Mutating a minibinder against single-stranded DNA-binding protein from Ottowia

Target sequence: MASTNMAVLTGYLGTDPEKRYFPDGTPQTTFRMGTTERWKDKNTGEPKSHTEWHNIVTQKGTAEFAATYLKKGDSVQVIGKLRTRKWTDRNGVDRYTTEIRSSDVQSLERKPADKAAPTTPPPQEEAPPEVSPDTRGFADMDDDLPF

Starting binder: ELKFYVDWEVERINKNTYEVSVSVYDDNGEYIFFFFYDIPVSEYSEERVEELARKYAETFLRQMLQ

The predicted pose of the binder on its target:
């Protein structure tokens, strides 16, 4: 392997994912995520922290996943590659933006111990009795999520 | 409809593929958003890349306005 370009980040979304489509229907999703370090001040003993913000871009199935299942504040792990791009701001100053072009995005949100598989089909082949009070609960999550 | 400017860079990521990175700016020169796409080496020309970058940027901008 001549070189390696890989970032693995675990942290939290700072924005909701934004999905957009290329003309051929291929999705691209972007979001920002924060990674936070915490320590104690050596002189005062007070807790200190710093959050680094990362621009995440992803495409295709990973983009559908992120846009469907993640929201601001969720815990997330991202694996991707770094790409730095130069641009010039309106004052003529060159700026550099680094993005993570992600191939893998995984939600780290905790779920109930029984994850999806409860069987709560309403016994309904027809409409639900009222507003679907329980999910399917789910029914499953995917079908019942409003989007 | 907003007027916009694109700026793009190309990197060869393997034998058959260029990766194009595109930044989109408004007519005051303020950054709006970024995207990327691949183009086969066999289809590459600067004119083709510019055409696609503008087409894709416009498509994304229209989705933002809706």

All structures and binding effects here are computed estimates, and none has been tested by experiment.

1. E30→D shortens a binder loop residue that lies against the target's R90 and forms a salt bridge with it. The variant shows essentially no change in predicted affinity. D30 makes both contacts too, so either acid seems able to reach the arginine. The starting design stays.

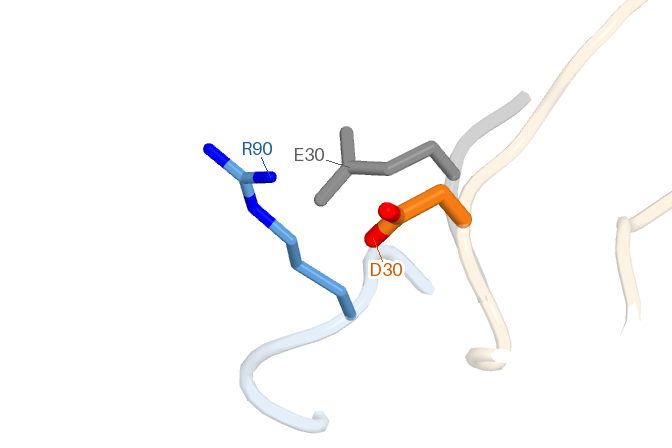
E30→D beside target R90, with the old side chain in gray, the new one in orange and the target in blue. Throughout, dashed lines are the polar contacts of just the one model drawn; the text goes by what most predictions agree on, which may be fewer bonds.

2. E9→Q + F35→W changes a strand 1 acid that only grazes target R83, R85 and K86, and a strand 3 ring resting on target F22. This binder is predicted to engage far less tightly than the starting design and is dropped. No reliable bound structure emerges. The larger indole may not fit, or the lost charge may matter, but the two effects cannot be separated.

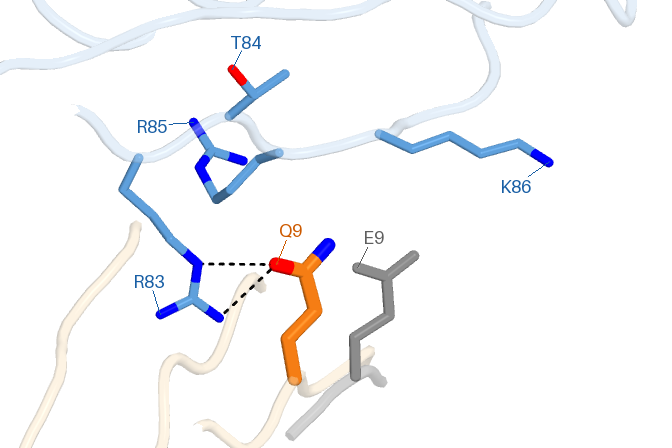
E9→Q with target R83, T84, R85 and K86.

3. F36→Y adds a hydroxyl to a strand 3 residue that sits against target V57, Q59 and R101, with backbone hydrogen bonds to Q28 and Q59. Here the mutation raises predicted binding, giving the best design so far. Y36 keeps those contacts except the Q28 bond, while binder Y25 gains packing and a hydrogen bond at target T88, and binder Y31 bonds to target R85. The new hydroxyl has no evident partner, so the benefit may come from the interface settling differently.

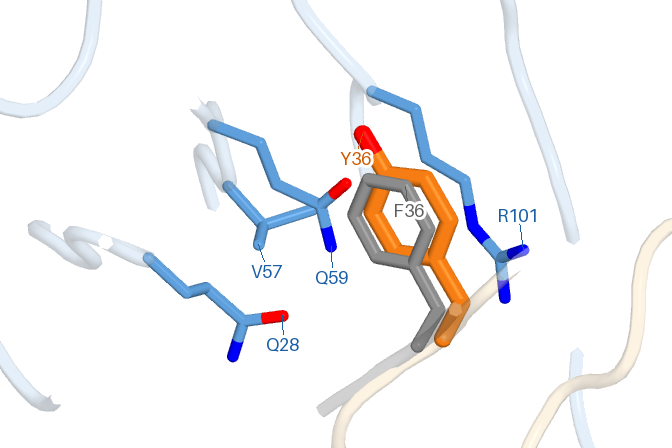
F36→Y with target Q28, V57, Q59 and R101.

4. E19→K + G29→S reverses a strand 2 charge that pairs with target K81, R83 and R101, and replaces a loop glycine at the fringe of target T88, D89 and R90. The modeled complex appears far less stable than the best design so far, and neither mutation is kept. The binder's placement becomes uncertain. Repulsion between the lysine and that basic patch is plausible, though losing glycine could also strain the loop.

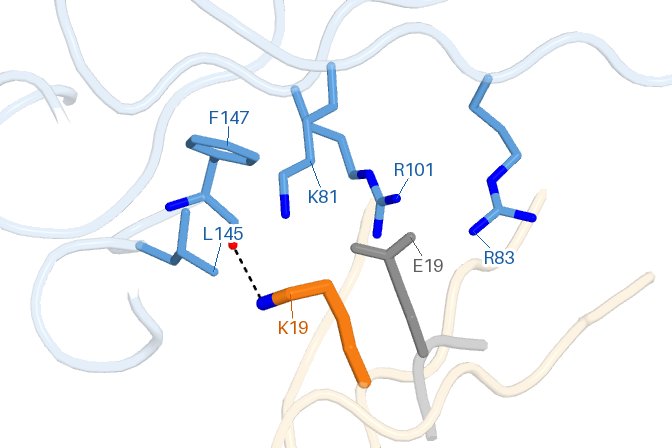
E19→K with target K81, R83, R101, L145 and F147.

5. Y31→F + Q63→F alters two hydrogen-bonding residues. Binder loop residue Y31 bonds to target R85 and lies against R85 and W87, while Q63, on the binder's helix, contacts target R20 and Y21 and bonds to the Y21 backbone. The result is a large loss in predicted affinity, and the pair is discarded. There is no dependable complex to inspect, but phenylalanine can make neither side-chain hydrogen bond, which may explain the loss.

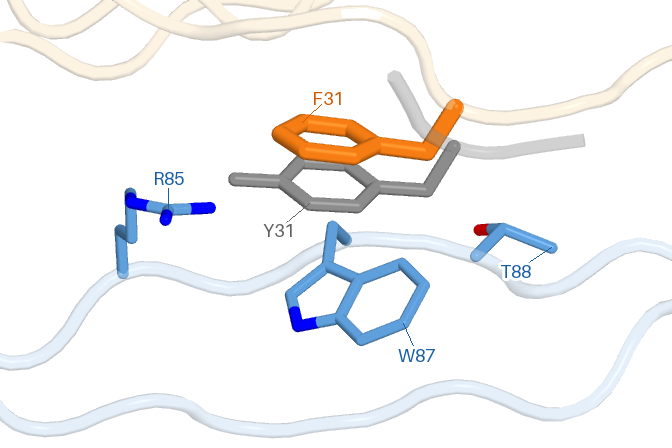
Y31→F with target R85, W87 and T88.

6. F34→P + Y56→F replaces a strand 3 residue that touches target V57, R85 and E99 and has a backbone hydrogen bond to Q28, plus a helix residue lying on target F22 and P23. This binder is expected to engage more tightly than the best design so far, and both mutations carry forward. P34 contacts only target R85, F56 keeps its partners, and binder F60 now reaches target Q28. Proline usually disrupts strands, and these contacts do not explain the gain or show which mutation supplies it.

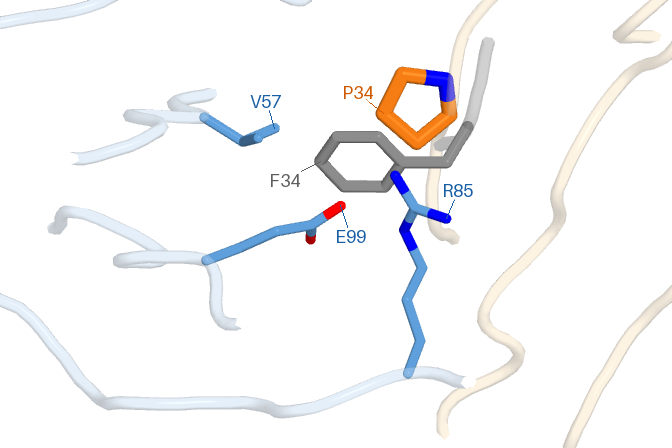
F34→P with target V57, R85 and E99.

7. E19→D shortens the strand 2 acid that now forms salt bridges with target R83 and R101. Here the mutation lowers predicted binding, so E19 stays. D19 retains both bridges, although binder F60 loses touch with target Q28. Holding the same partners with a shorter side chain may pull this version of the binder slightly out of position.

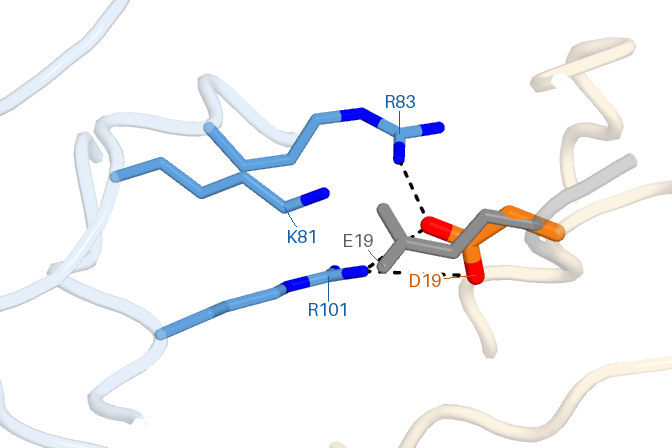
E19→D with target K81, R83 and R101.

8. I32→R + Y37→F changes two strand 3 residues: I32 has no consistent target partner, and Y37 only brushes target F22. The modeled complex appears about as stable as the best design so far, which is retained. Neither new side chain adds a contact. Binder S21 and Y36 trade some contacts for others, including hydrogen bonds to target R85, apparently with no net benefit.

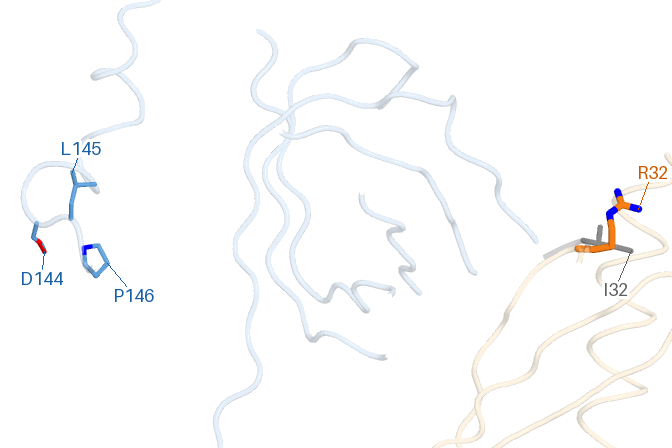
I32→R with target D144, L145 and P146.

9. S23→L + F35→Q replaces a strand 2 serine hydrogen-bonded to target R85 and the ring that rests on target F22. Predicted affinity falls sharply against the best design so far, so the variant is set aside. It has no trustworthy bound arrangement. Both swaps look chemically mismatched, since leucine offers arginine no hydrogen bond and glutamine gives up aromatic packing. Variant 2 also replaces F35, which casts suspicion on that position without isolating it.

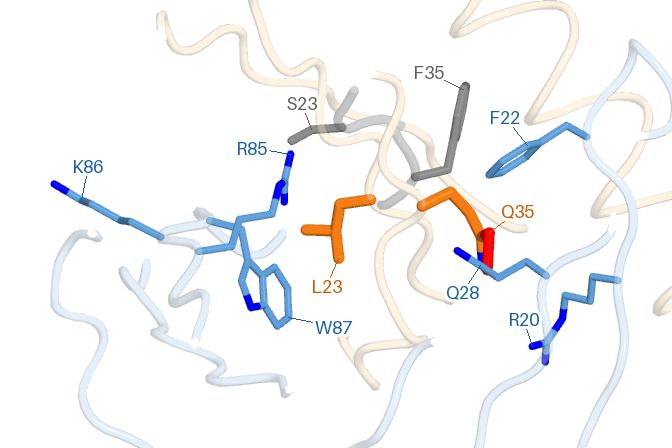
S23→L + F35→Q with target R20, F22, Q28, R85, K86 and W87.

10. K55→R + L61→K falls in the binder's helix, where K55 leans on target P23 and L61 makes no lasting target contact. This binder is predicted to hold far less tightly than the best design so far and is not kept. Its position on the target is unresolved. Lysine to arginine is conservative, so the likelier cause is a charge at position 61, where leucine may support the binder's own core.

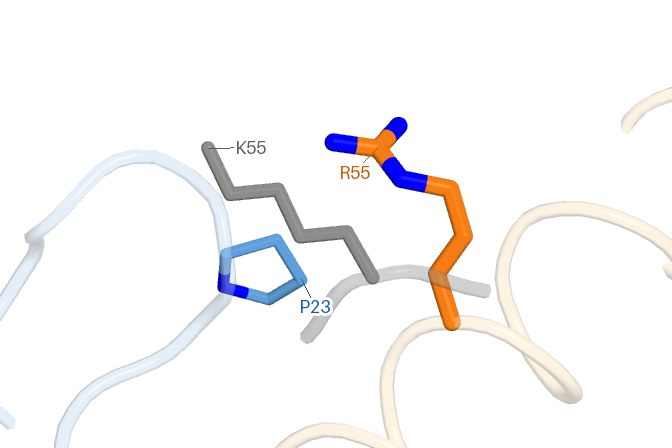
K55→R with target P23.

11. I32→T puts a smaller, polar residue at a strand 3 position that has no regular target contact. Here predicted binding drops steeply, and I32 stays. No clear binding mode remains, so contacts cannot explain the result. Arginine is tolerated here in variant 8, which argues against polarity alone as the cause. Threonine may lack the nonpolar bulk that isoleucine and the long stem of arginine both supply.

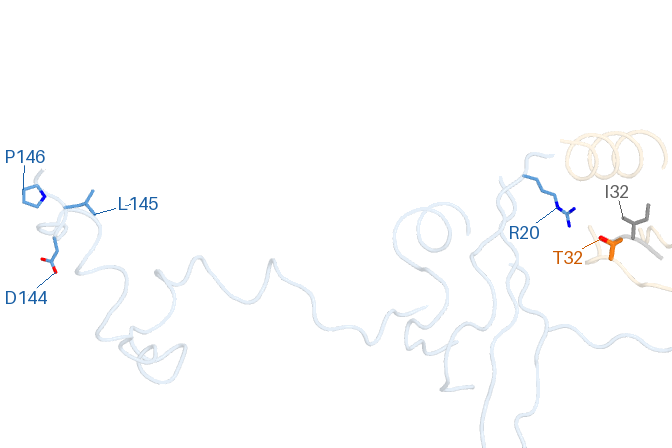
I32→T with target R20, D144, L145 and P146.

12. S21→D + N28→Y changes a strand 2 serine hydrogen-bonded to target R101 and a loop residue that skims target R90. The modeled complex appears more stable than the best design so far and takes its place. D21 forms salt bridges with target R83, R85 and R101, and Y28 lies against R90. The binder shifts, so its Y31 gains target T97 and a hydrogen bond to E99, while its E11 and E19 lose their bridges to target R83. An acid amid the arginines probably helps, but the new ring may contribute too.

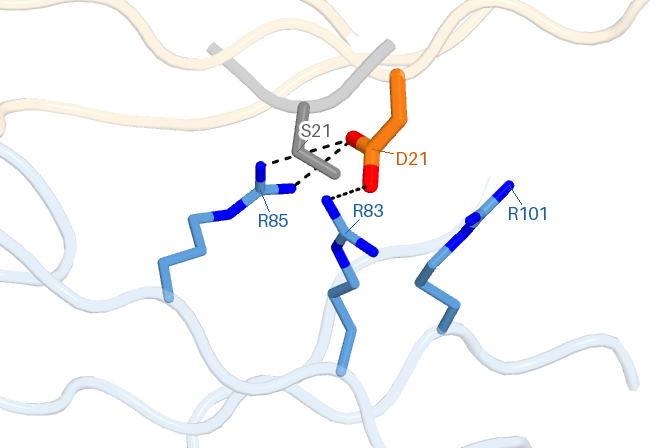
S21→D with target R83, R85 and R101.

13. E19→D + E30→D shortens two binder acids. E19 now pairs only with target R101, while E30 touches target W87 and D89 and hydrogen-bonds to the R90 backbone. The variant gains predicted affinity and becomes the best design so far. D19 keeps its bridge. D30 holds W87 and the backbone bond and adds packing and a salt bridge with R90, which also pairs with binder D26. Singly, these mutations are unfavorable (variant 7) and neutral (variant 1) in earlier designs, so the shifted interface, or their combination, may be what suits shorter acids.

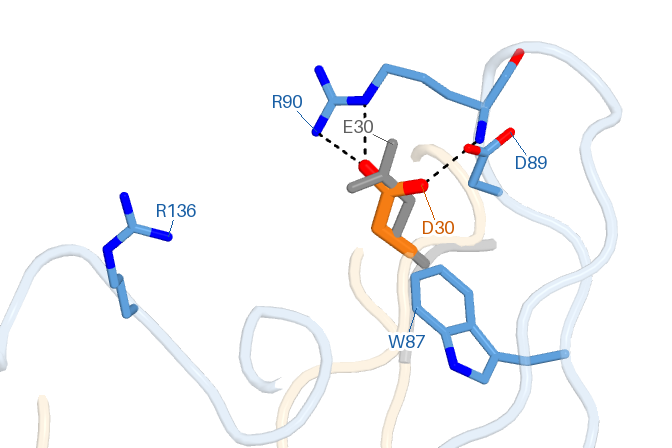
E30→D with target W87, D89, R90 and R136.

14. E9→M + K55→L removes a strand 1 acid now paired with target R83 and a helix lysine resting on target P23. This binder is expected to engage about as tightly as the best design so far, which stays. M9 has no steady partner, and L55 still covers P23. That suggests the E9 bridge is dispensable here and position 55 mainly supplies nonpolar surface, although opposing effects could cancel.

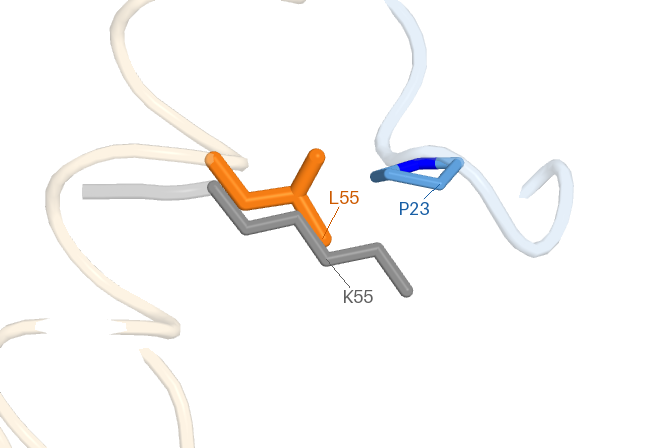
K55→L with target P23.

15. Y31→F + Q63→E takes the hydroxyl from binder Y31, which now hydrogen-bonds to target R85 and E99 and nestles among R85, W87, T97, F138 and A139. It also puts a charge on binder Q63, which contacts target R20 and Y21 and bonds to the Y21 backbone. Here the pair greatly lowers predicted binding and is rejected. F31 keeps most of the packing but neither hydrogen bond, and E63 merely grazes R20. Binder D21 also loses its bridge to target R101. The missing hydrogen bonds at either site are a likely cause.

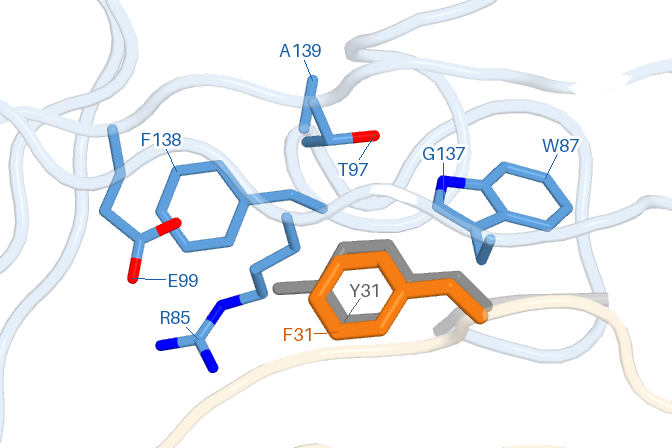
Y31→F with target R85, W87, T97, E99, G137, F138 and A139.

16. Y31→L changes only that loop tyrosine, with its bonds to target R85 and E99 and its broad packing. The modeled complex appears far less stable than the best design so far, so Y31 stays. L31 touches only target W87, and binder D26 and Y28 lose their hold on target R90. The tyrosine seems to anchor the whole loop, probably through both ring and hydroxyl.

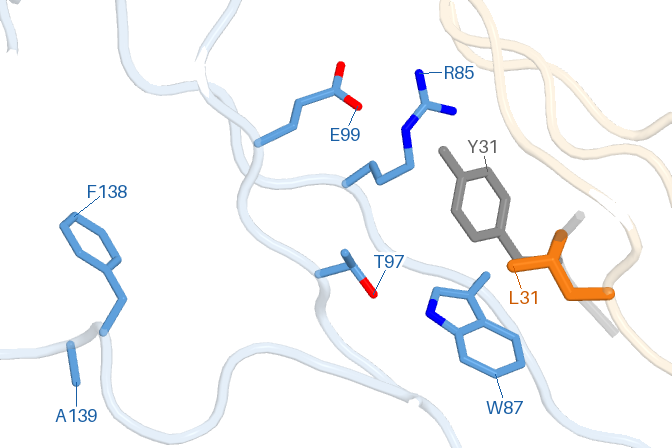
Y31→L with target R85, W87, T97, E99, F138 and A139.

The best design overall is variant 13, which carries E19→D + S21→D + N28→Y + E30→D + F34→P + F36→Y + Y56→F. It is predicted to bind far better than the start, and its interface is modeled with confidence.

Final binder: ELKFYVDWEVERINKNTYDVDVSVYDDYGDYIFPFYYDIPVSEYSEERVEELARKFAETFLRQMLQ

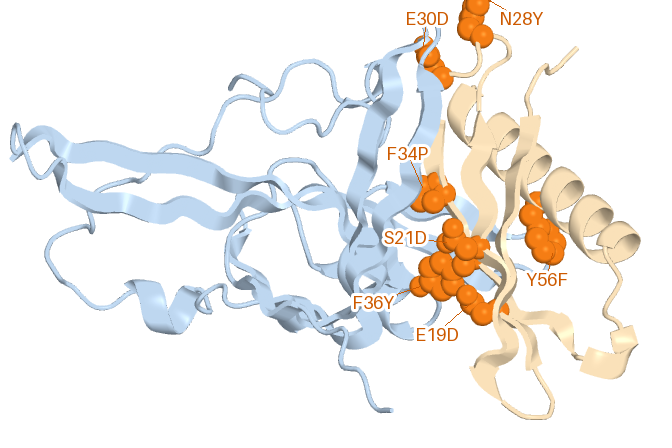
The whole final complex, with the target in pale blue, the binder in pale orange and the side chains that differ from the start as orange spheres.

The predictions favor a binder that meets this target's arginines with acids. Binder D21 faces target R83, R85 and R101, supported by binder D19 and a hydrogen bond from S23, while binder D26, Y28 and D30 gather around target R90. The preferred length of each acid appears to depend on its neighbors and on how the binder sits.

They also favor tyrosine at binder position 31, between target R85, W87 and E99, and at 36, against target V57, Q59 and R101. Both choices are supported by single mutations. Binder F35, F56 and F60 give aromatic cover to target F22, binder Q63 bonds to the target's Y21 backbone, and proline is accommodated at binder position 34.

The changes to avoid most clearly are leucine at binder position 31 and threonine at 32. On the weaker evidence of paired mutations, the predictions also discourage a positive charge at 19 or 61, replacing F35, and giving up the hydrogen bonds of S23, Y31 or Q63.